Substitutions in a minibinder against a Paenibacillaceae Rieske (2Fe-2S) protein

The target was a Rieske (2Fe-2S) protein from Paenibacillaceae, or possibly one domain of it: MEPYEFGEETAFPSLPAEVTIRGEDYYLTKDGDQYALLSRICPHAGGTVRLHGQSLFCPIHFWSFDVKTGECTSMPDYCLDKIAVVVKDGRLLAQF

The starting design was a 93-residue minibinder: SLEEEKEEAKEEMLEAAEEVKDPEYREILKELAREFARGGDYQRYLGKVVKKSGYNDELIDLALQFVKAVNNRDFREVVRAFKRMVKVINENQ

The site comprised target strand residues R50, H52, S55, F57, F62, W63 and S64, and loop residues P59, I60, H61, T73 and S74. The binder faced it with helices 3 and 4 and their connecting loop. All structures, and every gain, loss or unchanged outcome described here, were computed rather than measured. Each round was compared with the best design up to that point, termed the reference.

Round 1 introduced A63M in helix 4, where the alanine lay against target F62. The variant outperformed the starting design in silico by a wide margin and became the reference. Methionine kept that contact, while binder D57, L64 and V67 gained contacts with target H52, S55 and F62, respectively. The longer, flexible side chain probably filled space beside the aromatic ring and seated the helix better.

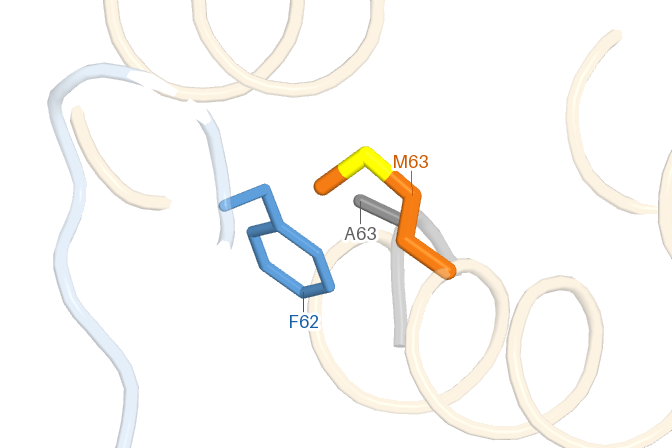
A63M beside target F62, with the old side chain in gray, the new one in orange and the target in blue. These views use one predicted model apiece and draw its polar contacts as dashes; the text follows the consensus of the predictions, so the two can differ.

Round 2 combined L46I/M63S, in helices 3 and 4, at two residues that rested on target F62. This pair strongly underperformed in silico and was dropped. Both new side chains still met F62, and binder N71 reached target S74, but binder Y55, L64 and V67 lost their respective contacts with target R50, S55 and F62. Losing methionine's nonpolar bulk would fit round 1, although L46I may also have contributed.

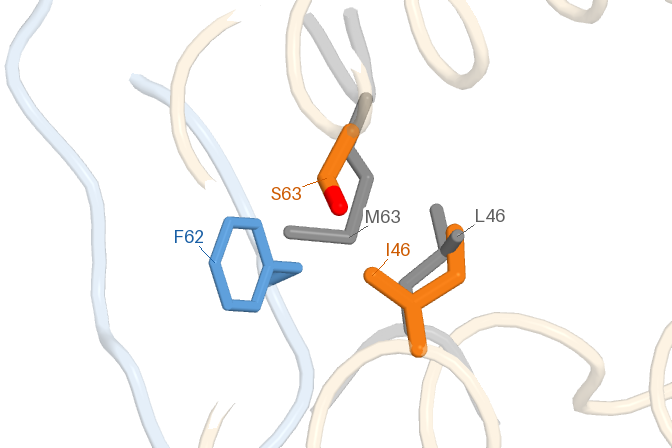
L46I/M63S beside target F62.

Round 3 tested Q43I in helix 3, where glutamine hydrogen-bonded to target S74 and the backbone of target F62. In silico, the variant underperformed severely, and Q43 was retained. No reliable binding arrangement emerged. Isoleucine's side chain cannot form hydrogen bonds, so the substitution probably removed a polar anchor.

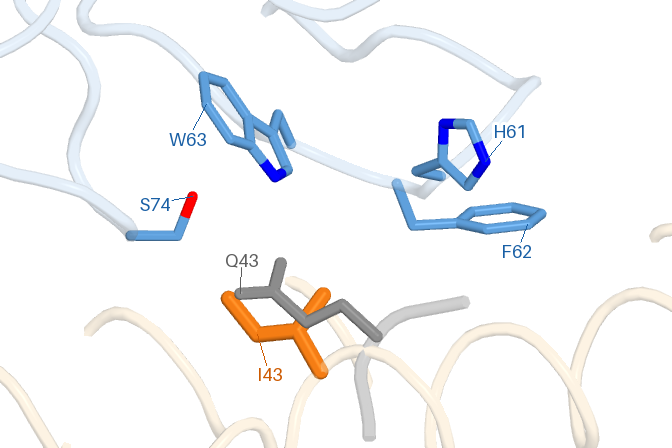
Q43I with target H61, F62, W63 and S74.

Round 4 made D61S in helix 4, replacing an aspartate that both pressed against and hydrogen-bonded to target H52. The design outperformed the reference in silico and replaced it. Serine preserved the hydrogen bond without the packing, and binder N71 gained a hydrogen bond to target S74. A small, neutral partner may have suited the histidine because it costs less to shield from water than a carboxylate.

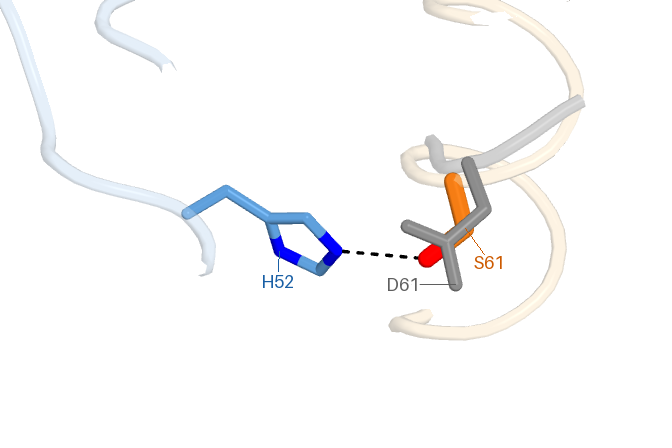
D61S next to target H52.

Round 5 applied V50I/N56L/S61D. Binder V50 in helix 3 contacted target P59 and F62, loop residue N56 had no stable partner on the target, and S61 hydrogen-bonded to target H52. The combination underperformed heavily in silico and was discarded. I50 kept only F62, L56 remained unengaged, and D61 bonded to and lay against H52. Binder V67 lost target F62, and binder N71 lost its bond to target S74. Reversing round 4 plausibly explained part of the decline.

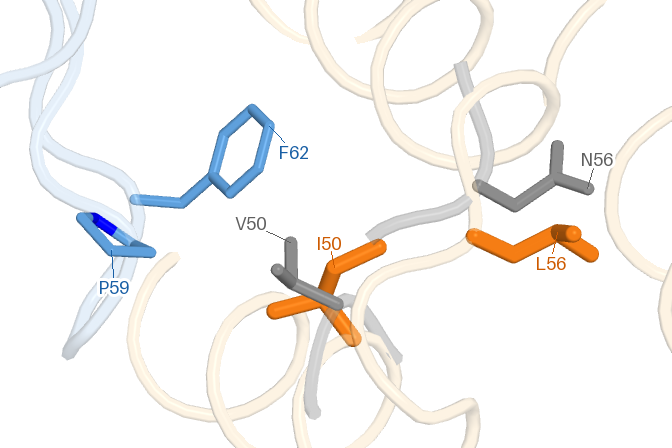
V50I and N56L with target P59 and F62.

Round 6 paired Q43W/I60T. Binder Q43 supplied the hydrogen bonds to target F62 and S74, while binder I60 in helix 4 sat among target H52, F57 and F62. The variant greatly underperformed in silico, leaving the reference unchanged. Its placement on the target was uncertain. Bulky tryptophan may have disrupted the polar anchor, and threonine may have covered the aromatic cluster poorly, but these effects were not separated.

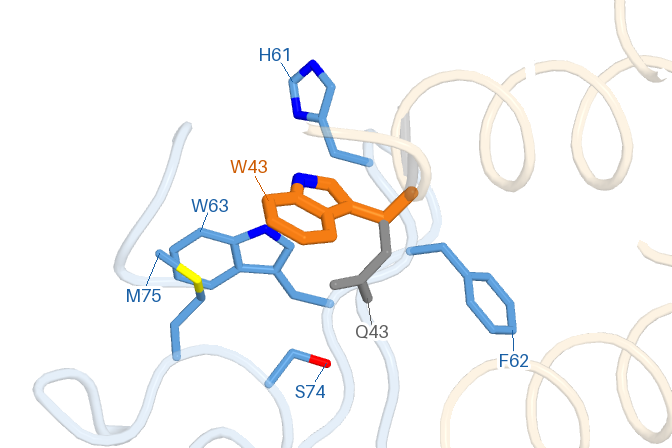
Q43W, overlaid on the earlier design's pose, with target H61, F62, W63, S74 and M75.

Round 7 examined S61R/N71H in helix 4. The serine hydrogen-bonded to target H52, and the asparagine to target S74 and the T73 backbone. This design underperformed by a large margin in silico and was set aside. The complex could not be modelled with confidence. Both replacements were larger and might have crowded their partners, though neither was tested alone.

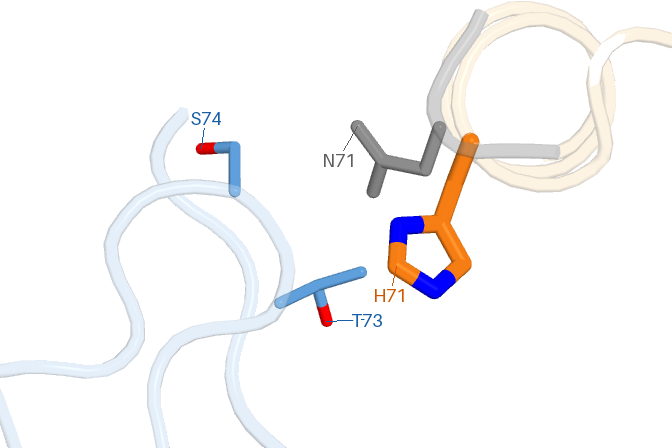
N71H near target T73 and S74.

Round 8 introduced V50L/N71A, changing the valine against target P59 and F62 and the asparagine bonded to target T73 and S74. Together they outperformed the reference in silico, and both were carried forward. L50 retained both of valine's partners, A71 touched T73 without the hydrogen bonds, and binder Y55 lost contact with target R50. Leucine may have fitted the nonpolar patch better, or alanine may have eased the approach of helix 4. Either way, the asparagine's bonds appeared dispensable in this combination.

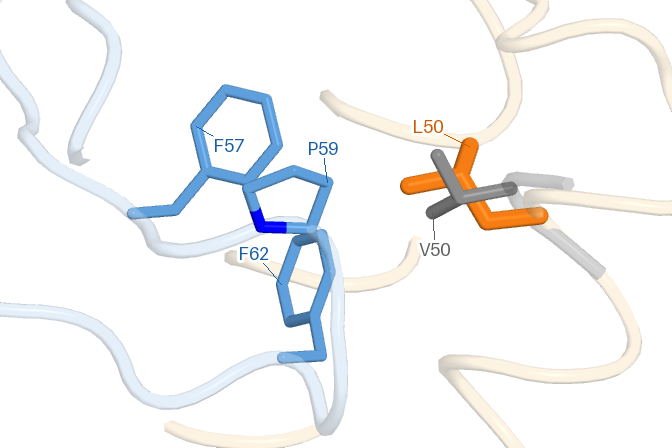
V50L with target F57, P59 and F62.

Round 9 tested I60L at the binder isoleucine nestled among target H52, F57 and F62. The variant markedly underperformed in silico and was not kept. Leucine met the same residues and binder Q43 gained packing against target F62, but binder L50 lost target P59 and binder D57 lost target H52. Because the two side chains are isomers, the result suggested that branching at this position influenced how nearby residues sat.

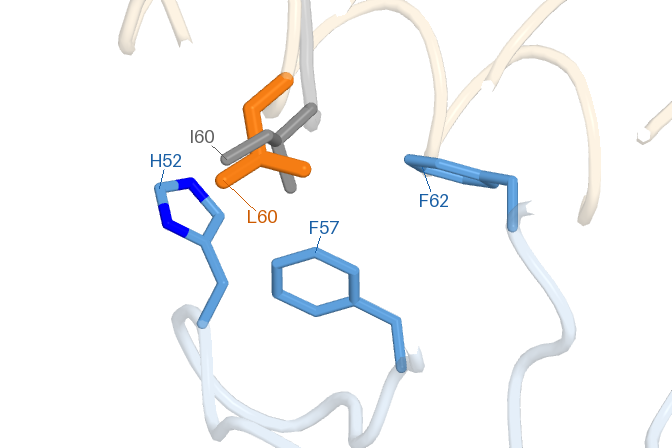
I60L among target H52, F57 and F62.

Round 10 placed G47D in helix 3, where glycine only grazed target P59, I60, H61 and F62. In silico it underperformed sharply, so glycine stayed. No dependable model of the complex resulted. With the helix so near the target loop, there was probably little room for a side chain, especially a charged one that favors exposure to water.

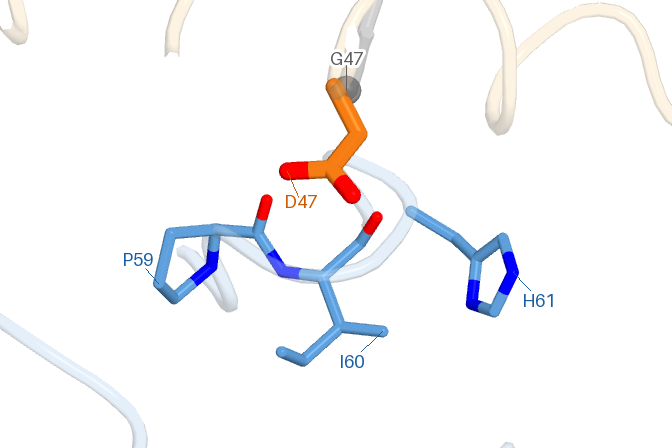
G47D facing target P59, I60 and H61.

Round 11 combined Q43N/V49I/Y55E. Binder Q43 hydrogen-bonded to target F62 and S74, V49 in helix 3 made no persistent target contact, and loop residue Y55 leaned on target P59. The variant outperformed the reference in silico, and all three substitutions were adopted. N43 preserved the hydrogen bonds and added packing against target W63, I49 remained unengaged, and E55 exchanged the P59 contact for a salt bridge with target R50. The shorter amide may have allowed a closer fit, but no substitution could be credited individually.

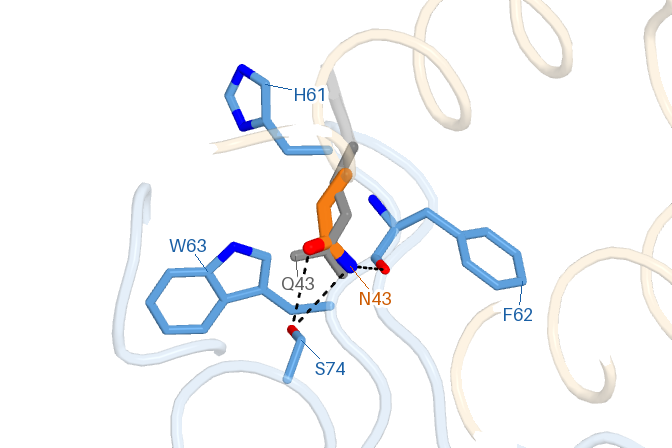
Q43N with target H61, F62, W63 and S74.

Round 12 made E55W at the glutamate paired with target R50. It underperformed in silico, and the reference stood. Tryptophan lay against target R50 and P59 in place of the salt bridge. That packing apparently did not offset the cost of a bulky ring in this loop, or of losing a strongly polar group.

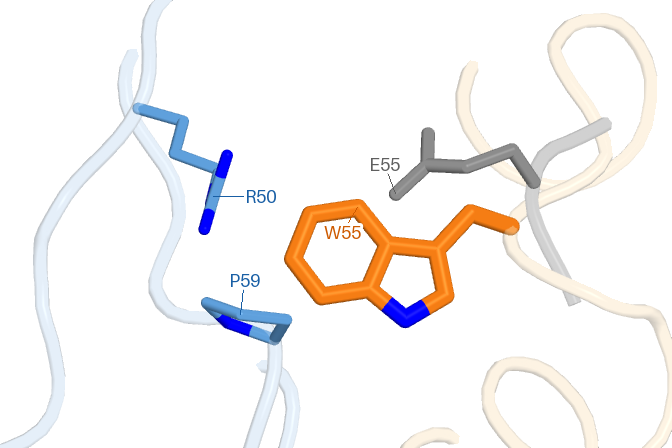
E55W beside target R50 and P59.

Round 13 applied E55K/I60A/S61L, altering the binder's salt bridge to target R50, its packing among target H52, F57 and F62, and its hydrogen bond to H52. The design underperformed drastically in silico and was rejected. It could not be placed reliably on the target. Repulsion between lysine and arginine, a cavity left by alanine and the lost serine hydroxyl were all plausible causes.

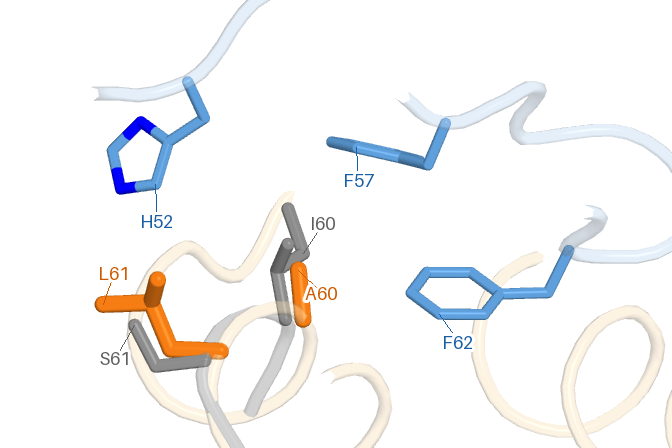
I60A and S61L with target H52, F57 and F62.

Round 14 tested Y42H in helix 3, where tyrosine made only glancing contact with target S74. The substitution strongly underperformed in silico and was dropped. Histidine had no lasting target contact, and neighboring binder N43 lost its packing against target W63. These small changes did not fully explain so large a loss, though tyrosine may have helped position the helix.

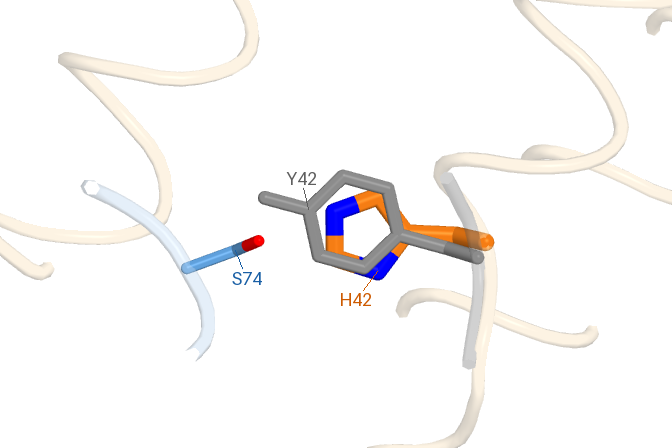
Y42H near target S74.

Round 15 introduced N43L at the asparagine that touched target W63 and hydrogen-bonded to target S74 and the F62 backbone. By a wide margin, the variant underperformed in silico, and N43 was retained. Leucine merely brushed target H61, F62, W63 and S74. As it is close to asparagine in size and shape, the loss pointed to the missing amide, in agreement with round 3.

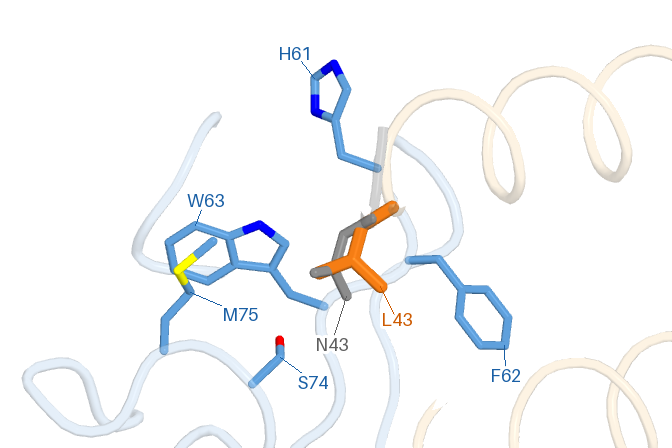
N43L with target H61, F62, W63, S74 and M75.

Round 16 examined E55S, again replacing the glutamate that bridged to target R50. The variant performed about as well as the reference in silico, and E55 was kept. Serine scarcely reached R50. The salt bridge therefore seemed to add little, which suggested that tryptophan's bulk or nonpolar character, more than the lost charge, had been the liability in round 12.

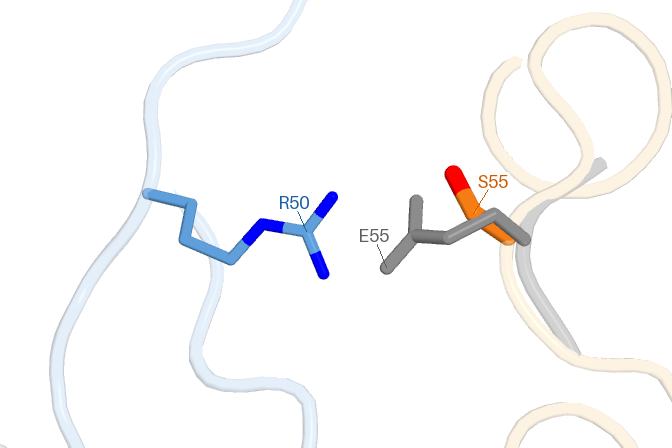
E55S beside target R50.

The best design was that of round 11, which carried Q43N/V49I/V50L/Y55E/D61S/A63M/N71A, far outperformed the start in silico and had a confidently predicted interface: SLEEEKEEAKEEMLEAAEEVKDPEYREILKELAREFARGGDYNRYLGKILKKSGENDELISLMLQFVKAVANRDFREVVRAFKRMVKVINENQ

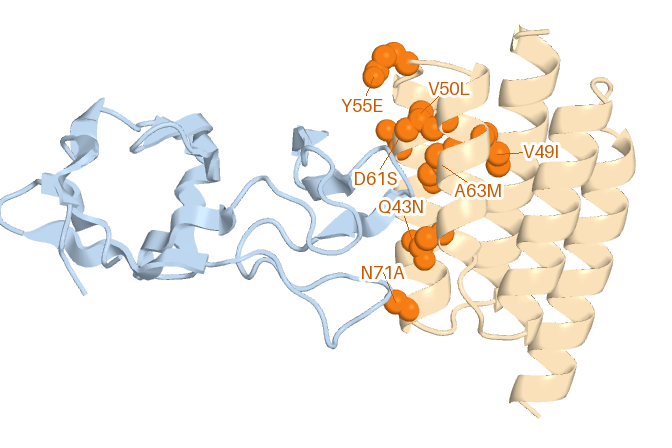
The whole final complex, with the target in pale blue, the binder in pale orange and side chains that differ from the start as orange spheres.

Overall, the predictions favored a nonpolar cluster around target F62, built from binder L46, L50, I60, M63, L64 and V67. Single substitutions supported methionine over alanine at binder position 63, and isoleucine over leucine at position 60, which also met target H52 and F57. Beside this cluster, they favored an amide at binder position 43 to bond with target S74 and the F62 backbone, and a small, neutral serine at position 61 to bond with target H52, which binder D57 also touched. Binder position 55 accepted glutamate or serine about equally. The binder changes to avoid, according to the predictions, were nonpolar side chains at 43, aspartate in place of G47, histidine in place of Y42, altered branching at 60 and a bulky tryptophan at 55.